# Shaping a nanobody against a DUF3303 family protein

The target is an Acidobacteriota protein of the DUF3303 family, possibly a single domain of it. Its site spans a helix end, a glycine-rich loop and neighboring strands.

Target sequence: MLFMISYSFASHDRDMVQERFKKTGGGPGAGVTMLGRWHDVGGGRGFVLAESNDGVAIGTWLQEWTDALEFEVTPVNNDEDVMKVLGA

Starting nanobody: QVQLQESGGGLVQAGGSLRLSCAASGRTDEISLMGWFRQAPGKEREFVAAVQWRLGETYNADSVKGRFTISRDNAKNTVSLQMNSLKPEDTAVYYCAAGNNFMTDEDYFDYWGQGTQVTVSS

Predicted structure:
């Protein structure tokens, strides 16, 4: 299953968030694959396309960041998935 | 557990071309980025090129831009490095690497091949 994950953080958390990202890379653990990651040019937010069949794996990954980041996690379908929904 | 196997290394004259291949097996569903590093004798291992496994965006070190092209084969779980206009300073052991991150520093790559020797003679 694909997930579109967006995150944001307040400006007063910027330095801590950026330092942790430089140290850790912000990658997931087992059971989640990042397919793409994009950073807002103005800073303070970003977007990840991820794949997983385990919501606990998603939650475990994001838990490393919820002290500073607010997340929106949206399950999404690609075009192939949509064609299946439509009966093709 | 991901296993990586390089092939295609060898001896080539300066100005020549070589194509490296790397096959991934095992838990390849965890790969986000796959690519190549190299290590010349007495030097630190350095990044060469990488490709995002699913979305296909590529990254190249400045020293190889315009000469090396990384590509992937979706059907075979492989990446290839086409190396053109080879120079003696490209002589190194080339390592295939894979990780679950898009950062290109070697610390972000969890899986490594055994390496393949590339030697460029003058």
């Amino acid at each position: 299953m694909l997930f579109m994950i967006s995150y944001s953080f307040a400006s007063h958390d910027r330095d801590m968030v950026q330092e942790r990202f430089k140290k850790t890379g912000g990658g997931p653990g087992a059971g989640v694959t990042m397919l793409g990651r994009w950073h807002d040019v103005g800073g303070g937010r970003g977007f990840v396309l991820a794949e997983s069949n385990d919501g606990v794996a998603i939650g475990t990954w994001l838990q490393e960041w919820t002290d500073a980041l607010e997340f929106e996690v949206t399950p999404v379908n690609n075009d192939e998935d949509v064609m299946k929904v439509l009966g093709a | 557990q991901v296993q990586l196997q390089e092939s295609g290394g060898g001896l080539v004259q300066a100005g020549g071309s070589l194509r490296l291949s790397c096959a991934a097996s095992g838990r390849t569903d965890e790969i986000s980025l796959m690519g190549w590093f190299r290590q010349a004798p007495g030097k630190e291992r350095e990044f060469v090129a990488a490709v995002q496994w699913r979305l296909g965006e590529t990254y190249n070190a400045d020293s190889v831009k315009g000469r090396f092209t990384i590509s992937r084969d979706n059907a075979k779980n492989t990446v290839s490095l086409q190396m053109n206009s080879l120079k003696p300073e490209d002589t190194a052991v080339y390592y295939c690497a894979a990780g679950n991150n898009f950062m290109t520093d070697e610390d972000y790559f969890d899986y490594w091949g055994q390496g393949t020797q590339v030697t460029v003679s003058s």

Numbering is sequential along each chain, without an antibody scheme. Every structure and effect described here comes from computational prediction, not measurement. Each step edits the binder's incumbent, the best design so far.

## Along the target's strands

Binder Ser32 in CDR1 hydrogen-bonds to the target's Met34 backbone, while Asn100 in CDR3 rests on target Pro28 and bonds to the Val32 backbone. What do S32Q and N100L do together? Predicted binding is sharply reduced. No reliable pose emerges, possibly because both backbone bonds are disturbed.

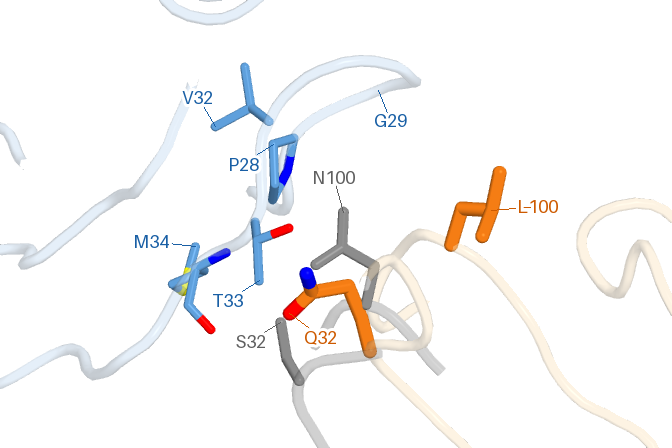
S32Q and N100L near target Pro28, Val32 and Met34, with old side chains gray, new ones orange and target residues blue. The close-ups each come from a single predicted structure, whose polar contacts are dashed; the text counts only contacts that most of the models share.

How does L55D fare, replacing a CDR2 leucine that lies against target Leu35 and Trp38? The calculation disfavors it. The binder's placement becomes uncertain; a charged carboxylate probably suits this hydrophobic patch poorly.

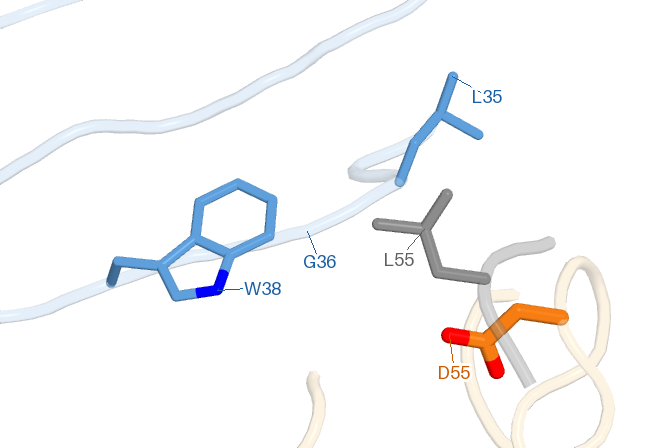
L55D beside target Leu35 and Trp38.

Binder Glu30 grazes target Thr33, and Arg54 lies on target Leu35 while forming a salt bridge with Glu51. What follows from E30G with R54Y? Predicted affinity decreases steeply. The model finds no convincing arrangement, and tyrosine's inability to keep the charge pair is one plausible cause.

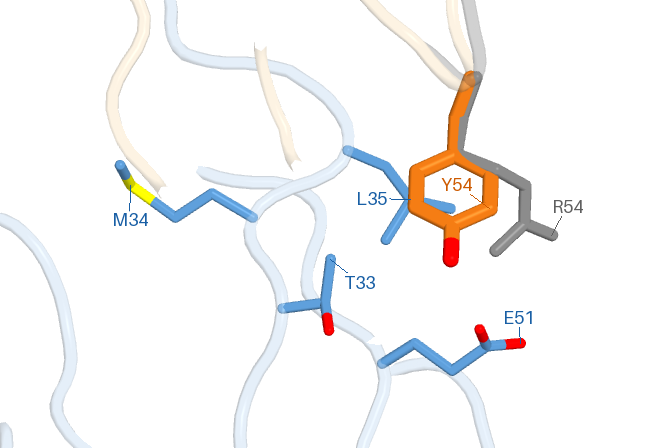
R54Y, overlaid on the earlier pose, near target Leu35 and Glu51.

## Around the helix and glycine-rich loop

What about E57G, at a binder position without steady target contact, plus M103L, where methionine meets target Phe21? Predicted binding is improved, and both edits enter the incumbent. Gly57 stays clear of the target, while Leu103 touches Gly25 as well as Phe21. Branched leucine may fit more snugly, though neither edit is tested alone.

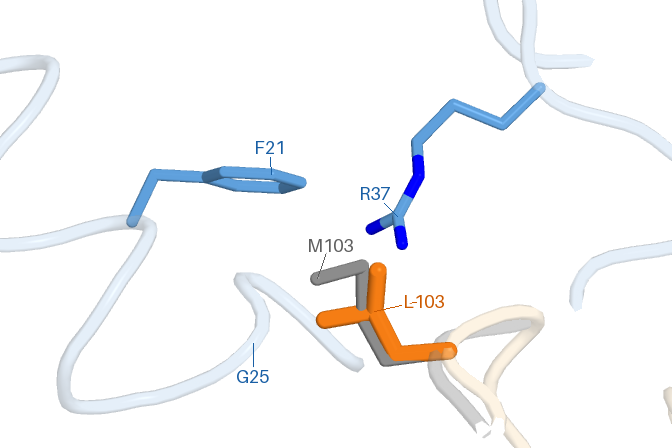
M103L beside target Phe21 and Gly25.

Where do S32A and L103N lead, replacing the serine bonded to target Met34 and the leucine on target Phe21 and Gly25? The pair is predicted to be very damaging. No dependable pose results. Alanine lacks the hydroxyl and asparagine puts a polar amide by an aromatic ring, so either could be responsible.

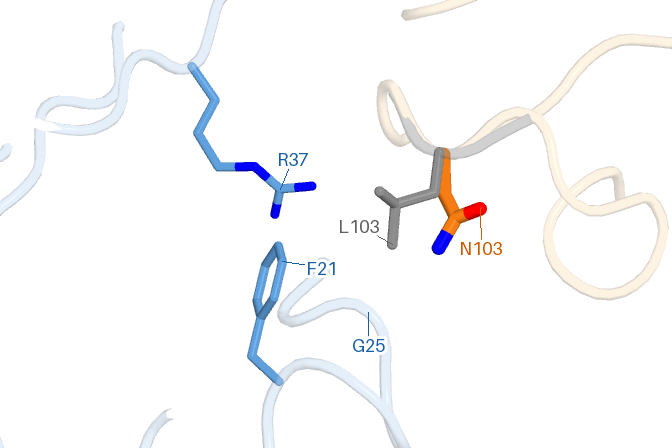
L103N, overlaid on the earlier pose, near target Phe21 and Gly25.

## Across the three binder loops

Binder Ser32 holds the target's Met34 backbone, Arg54 meets Leu35 and Glu51, and Asn100 now contacts Pro28 and bonds to the Val32 and Met34 backbones. How do S32G, R54F and N100S perform? The calculation strongly disfavors them. Phe54 lies on target Thr33 and Leu35, but Gly32 only brushes Met34, and Ser100 only brushes Pro28 and Met34. The packing apparently cannot repay the lost hydrogen bonds and salt bridge.

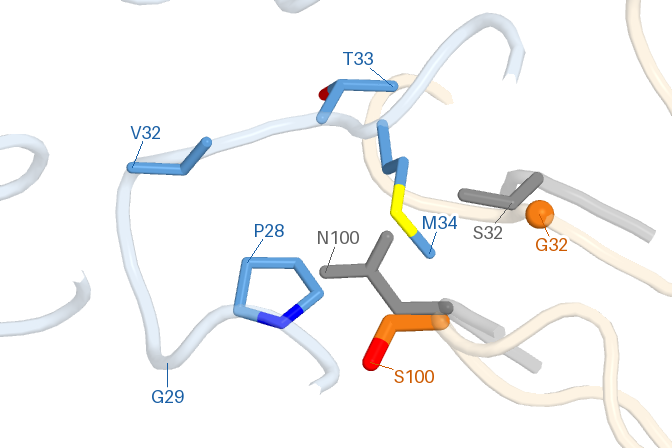
N100S and S32G near target Pro28, Val32 and Met34.

Binder Ile31 makes only glancing contact with target Thr33. Does I31G matter? Predicted affinity decreases. Glycine keeps that faint contact, so the contacts offer no explanation; CDR1 may simply become too flexible.

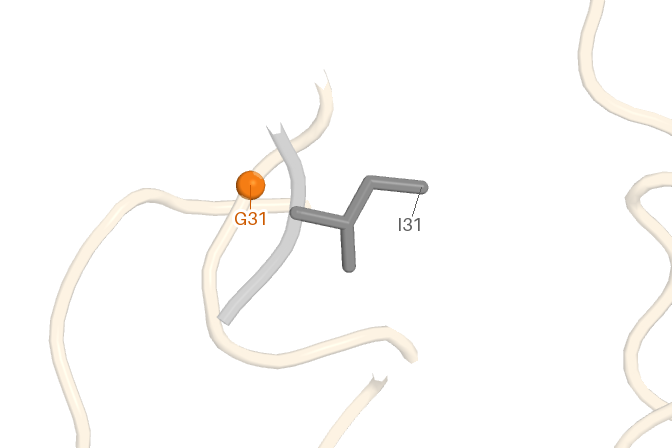
I31G, with no target residue near enough to draw.

Consider R54M, F102W and Y108R. Binder Arg54 pairs with target Glu51, Phe102 covers the target strand from Met34 to Arg37, and Tyr108 lies on Thr24 and Gly25 while bonding to the Lys22 backbone. What happens? Predicted binding is greatly reduced. Without a trustworthy pose, lost charge at 54, extra bulk at 102 and lost aromatic packing at 108 all remain suspects.

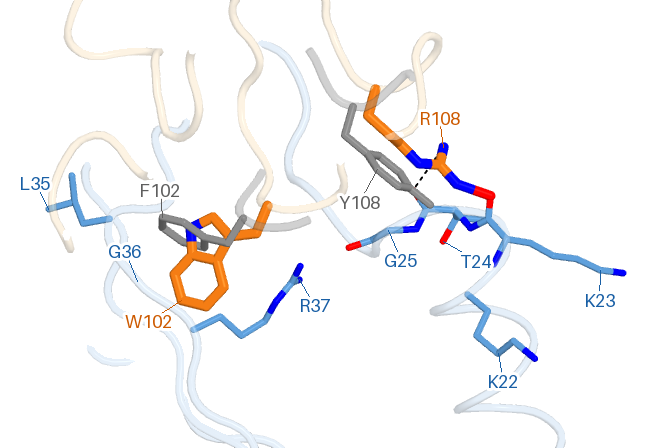
F102W and Y108R near target Thr24, Gly25, Gly36 and Arg37.

Binder Asp29 bonds through its backbone to target Thr33, Leu55 meets Leu35 and Trp38, and Asn100 sits by Pro28, Val32 and Met34. What comes of D29F, L55W and N100Y? They are predicted to be highly damaging. The complex is left ill-defined, perhaps because the larger rings crowd the interface.

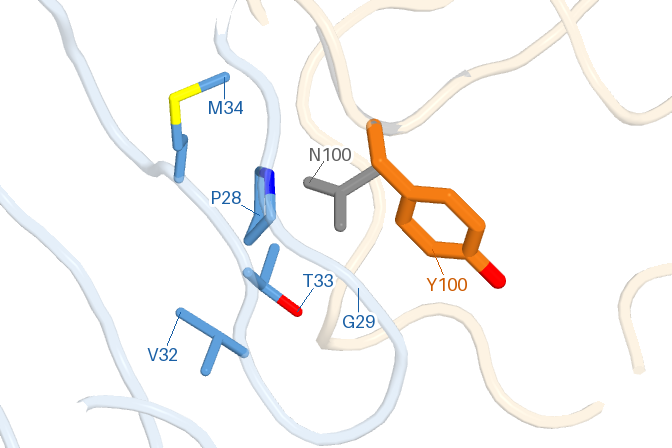
N100Y, overlaid on the earlier pose, near target Pro28, Val32 and Met34.

## CDR3 and the target's Glu51

Binder Asn101 hydrogen-bonds to target Arg37 and the Gly25 backbone, while Tyr108 contacts Lys22, Thr24 and Gly25. How does the model respond to N101Y with Y108Q? Predicted affinity falls markedly. No firm pose is found; losing both a compact bridging amide and a flat ring may unseat CDR3.

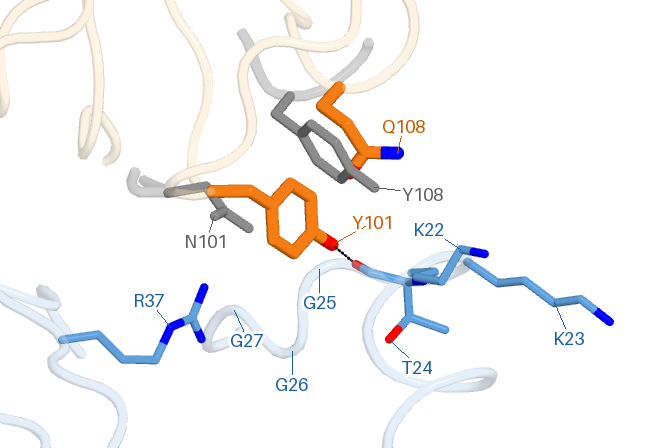
N101Y and Y108Q near target Thr24, Gly25 and Arg37.

What of N100R, F102L and D107E? Binder Asn100 contacts target Pro28, Val32 and Met34, Phe102 spans Met34 to Arg37, and Asp107 has no lasting partner on the target. The calculation favors this step, and the incumbent takes all three edits. Arg100 skims target Pro28, Gly29, Ala30 and Met34, Leu102 keeps Met34, Gly36 and Arg37, and Glu107 remains unengaged. These lighter contacts do not explain the gain, and no single edit can claim it.

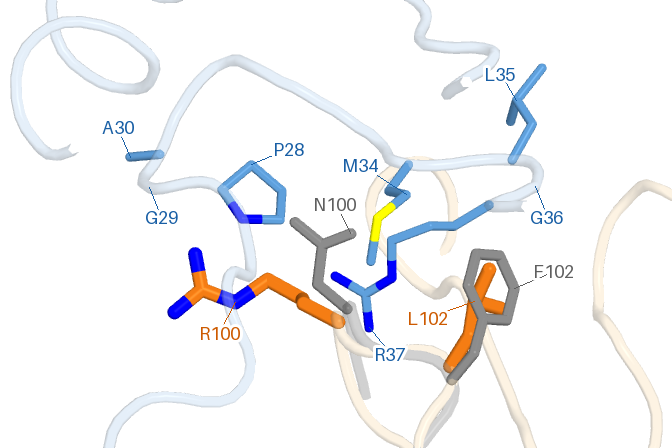
N100R and F102L near target Pro28, Met34, Gly36 and Arg37.

Binder Arg54 still touches target Leu35 and pairs with Glu51. What does R54L do by itself? Predicted binding is sharply reduced. Leucine retains the Leu35 contact but loses the salt bridge, pointing to the charge pair as arginine's main contribution.

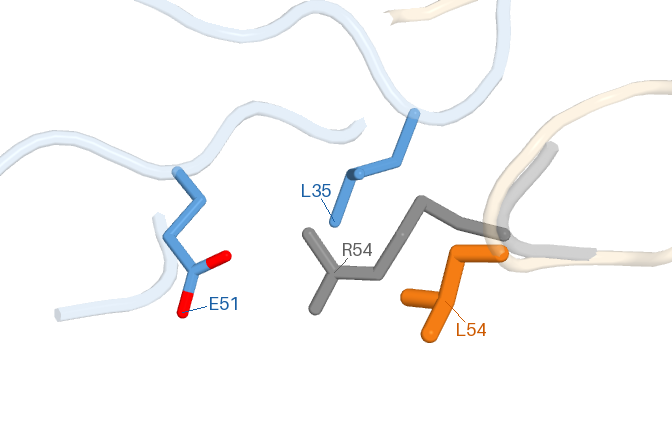
R54L beside target Leu35 and Glu51.

Y108F removes the hydroxyl from a binder tyrosine that bonds to the target's Lys22 backbone and rests on Thr24 and Gly25. Which way does it go? The edit is predicted to be advantageous and joins the incumbent. The hydrogen bond disappears, the ring keeps its packing, and binder Asn101 regains close packing with target Gly25. Shedding the hydroxyl may let CDR3 settle closer.

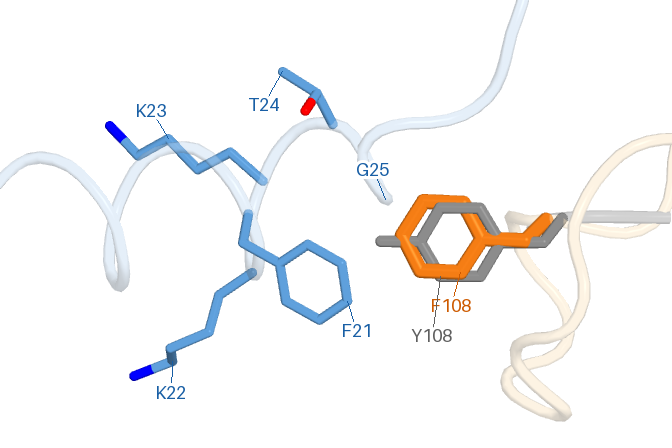
Y108F beside target Lys22, Thr24 and Gly25.

## CDR1, CDR2 and their neighbors

Binder Gln52 has no steady target contact, whereas Arg54 engages target Leu35 and Glu51. How do Q52S and R54M fare? Predicted affinity decreases substantially. Ser52 grazes Leu35 and Met54 lies against it, but neither pairs with Glu51, which again suggests that charge matters.

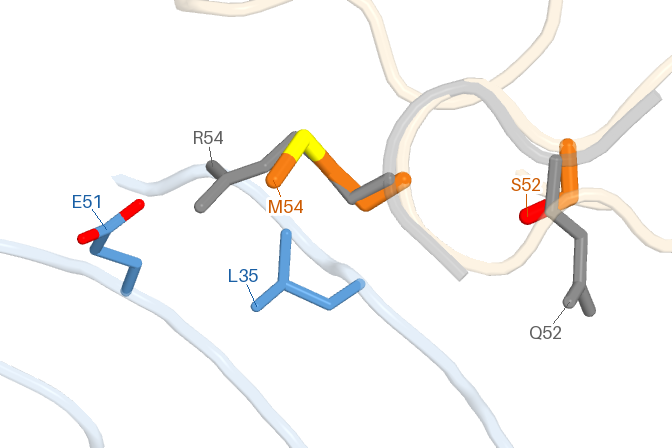
R54M and Q52S near target Leu35 and Glu51.

What does S32G do alone, at the binder serine bonded to the target's Met34 backbone? The calculation disfavors it. Glycine hardly reaches Met34, and binder Leu102 loses its contact with target Arg37. The serine's bond may help position the wider interface.

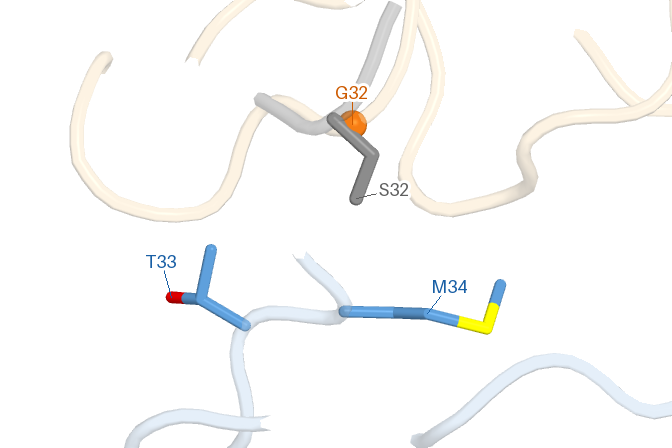
S32G beside target Thr33 and Met34.

And I31N with S32L, replacing the binder's light touch on target Thr33 and its bond to Met34? Predicted binding is much reduced. Neither new residue holds a steady contact, and binder Asp29 loses its backbone bond to Thr33, suggesting that CDR1 shifts away from the strand.

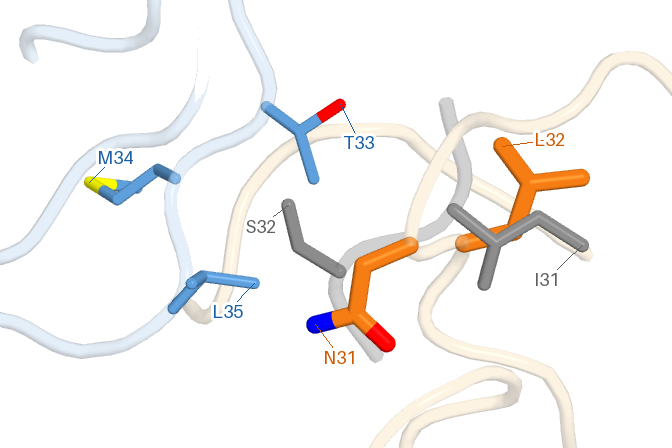
S32L and I31N near target Thr33 and Met34.

Binder Arg54 and Leu55 engage target Leu35, Glu51 and Trp38, while Asn101 links Gly25 and Arg37. What results from R54S, L55S and N101Y? The set is predicted to be severely damaging. No credible pose remains, plausibly because a salt bridge, hydrophobic packing and hydrogen bonds are disrupted at once.

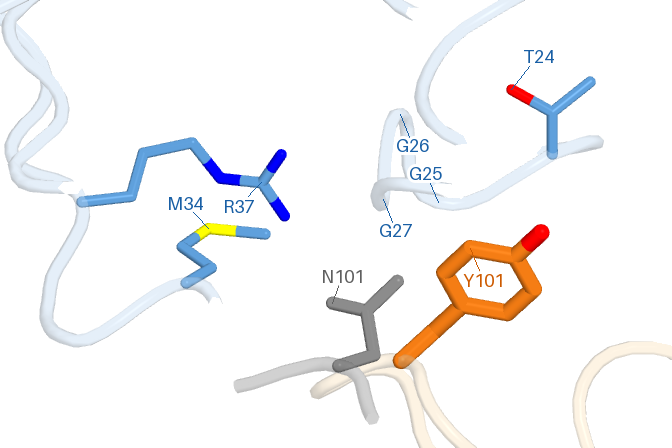
N101Y near target Gly25 and Arg37.

## What this target wants

The best design carries E57G, M103L, N100R, F102L, D107E and Y108F. Its interface is confidently modelled, and its predicted binding is far better than the starting nanobody's.

Final sequence: QVQLQESGGGLVQAGGSLRLSCAASGRTDEISLMGWFRQAPGKEREFVAAVQWRLGGTYNADSVKGRFTISRDNAKNTVSLQMNSLKPEDTAVYYCAAGRNLLTDEEFFDYWGQGTQVTVSS

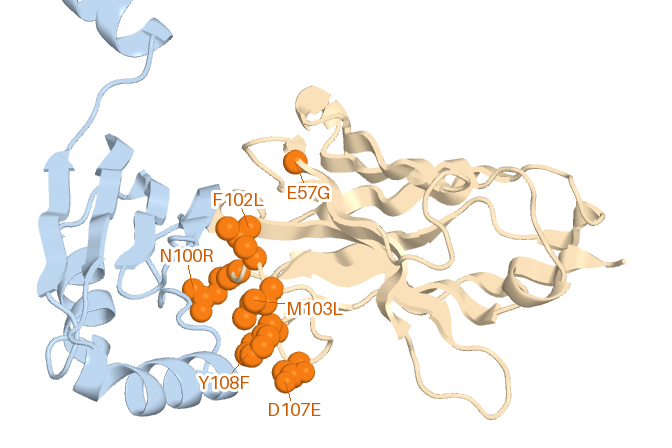
The final complex, with the target pale blue, the binder pale orange and changed side chains as orange spheres.

Along the target's strands, the predictions favor binder Arg54 pairing with Glu51, hydrophobic Leu55 on Leu35 and Trp38, and small, hydroxyl-bearing Ser32 bonding to the Met34 backbone. Binder Asp29 adds a backbone bond to Thr33, and Ile31 is preferred to glycine.

In CDR3, they favor a hydroxyl-free ring, Phe108, over target Thr24 and Gly25. With evidence only from combined edits, they also support binder Leu103 on Phe21 and Gly25, Leu102 on Met34, Gly36 and Arg37, compact polar Asn101 bridging Gly25 and Arg37, and Arg100, which bonds to the Gly29 backbone in the final model.

The predictions argue against uncharged residues at binder position 54, aspartate at 55 and glycine at 31 or 32. Less certainly, they discourage bulky residues at 32 or 101 and polar ones at 103 or 108.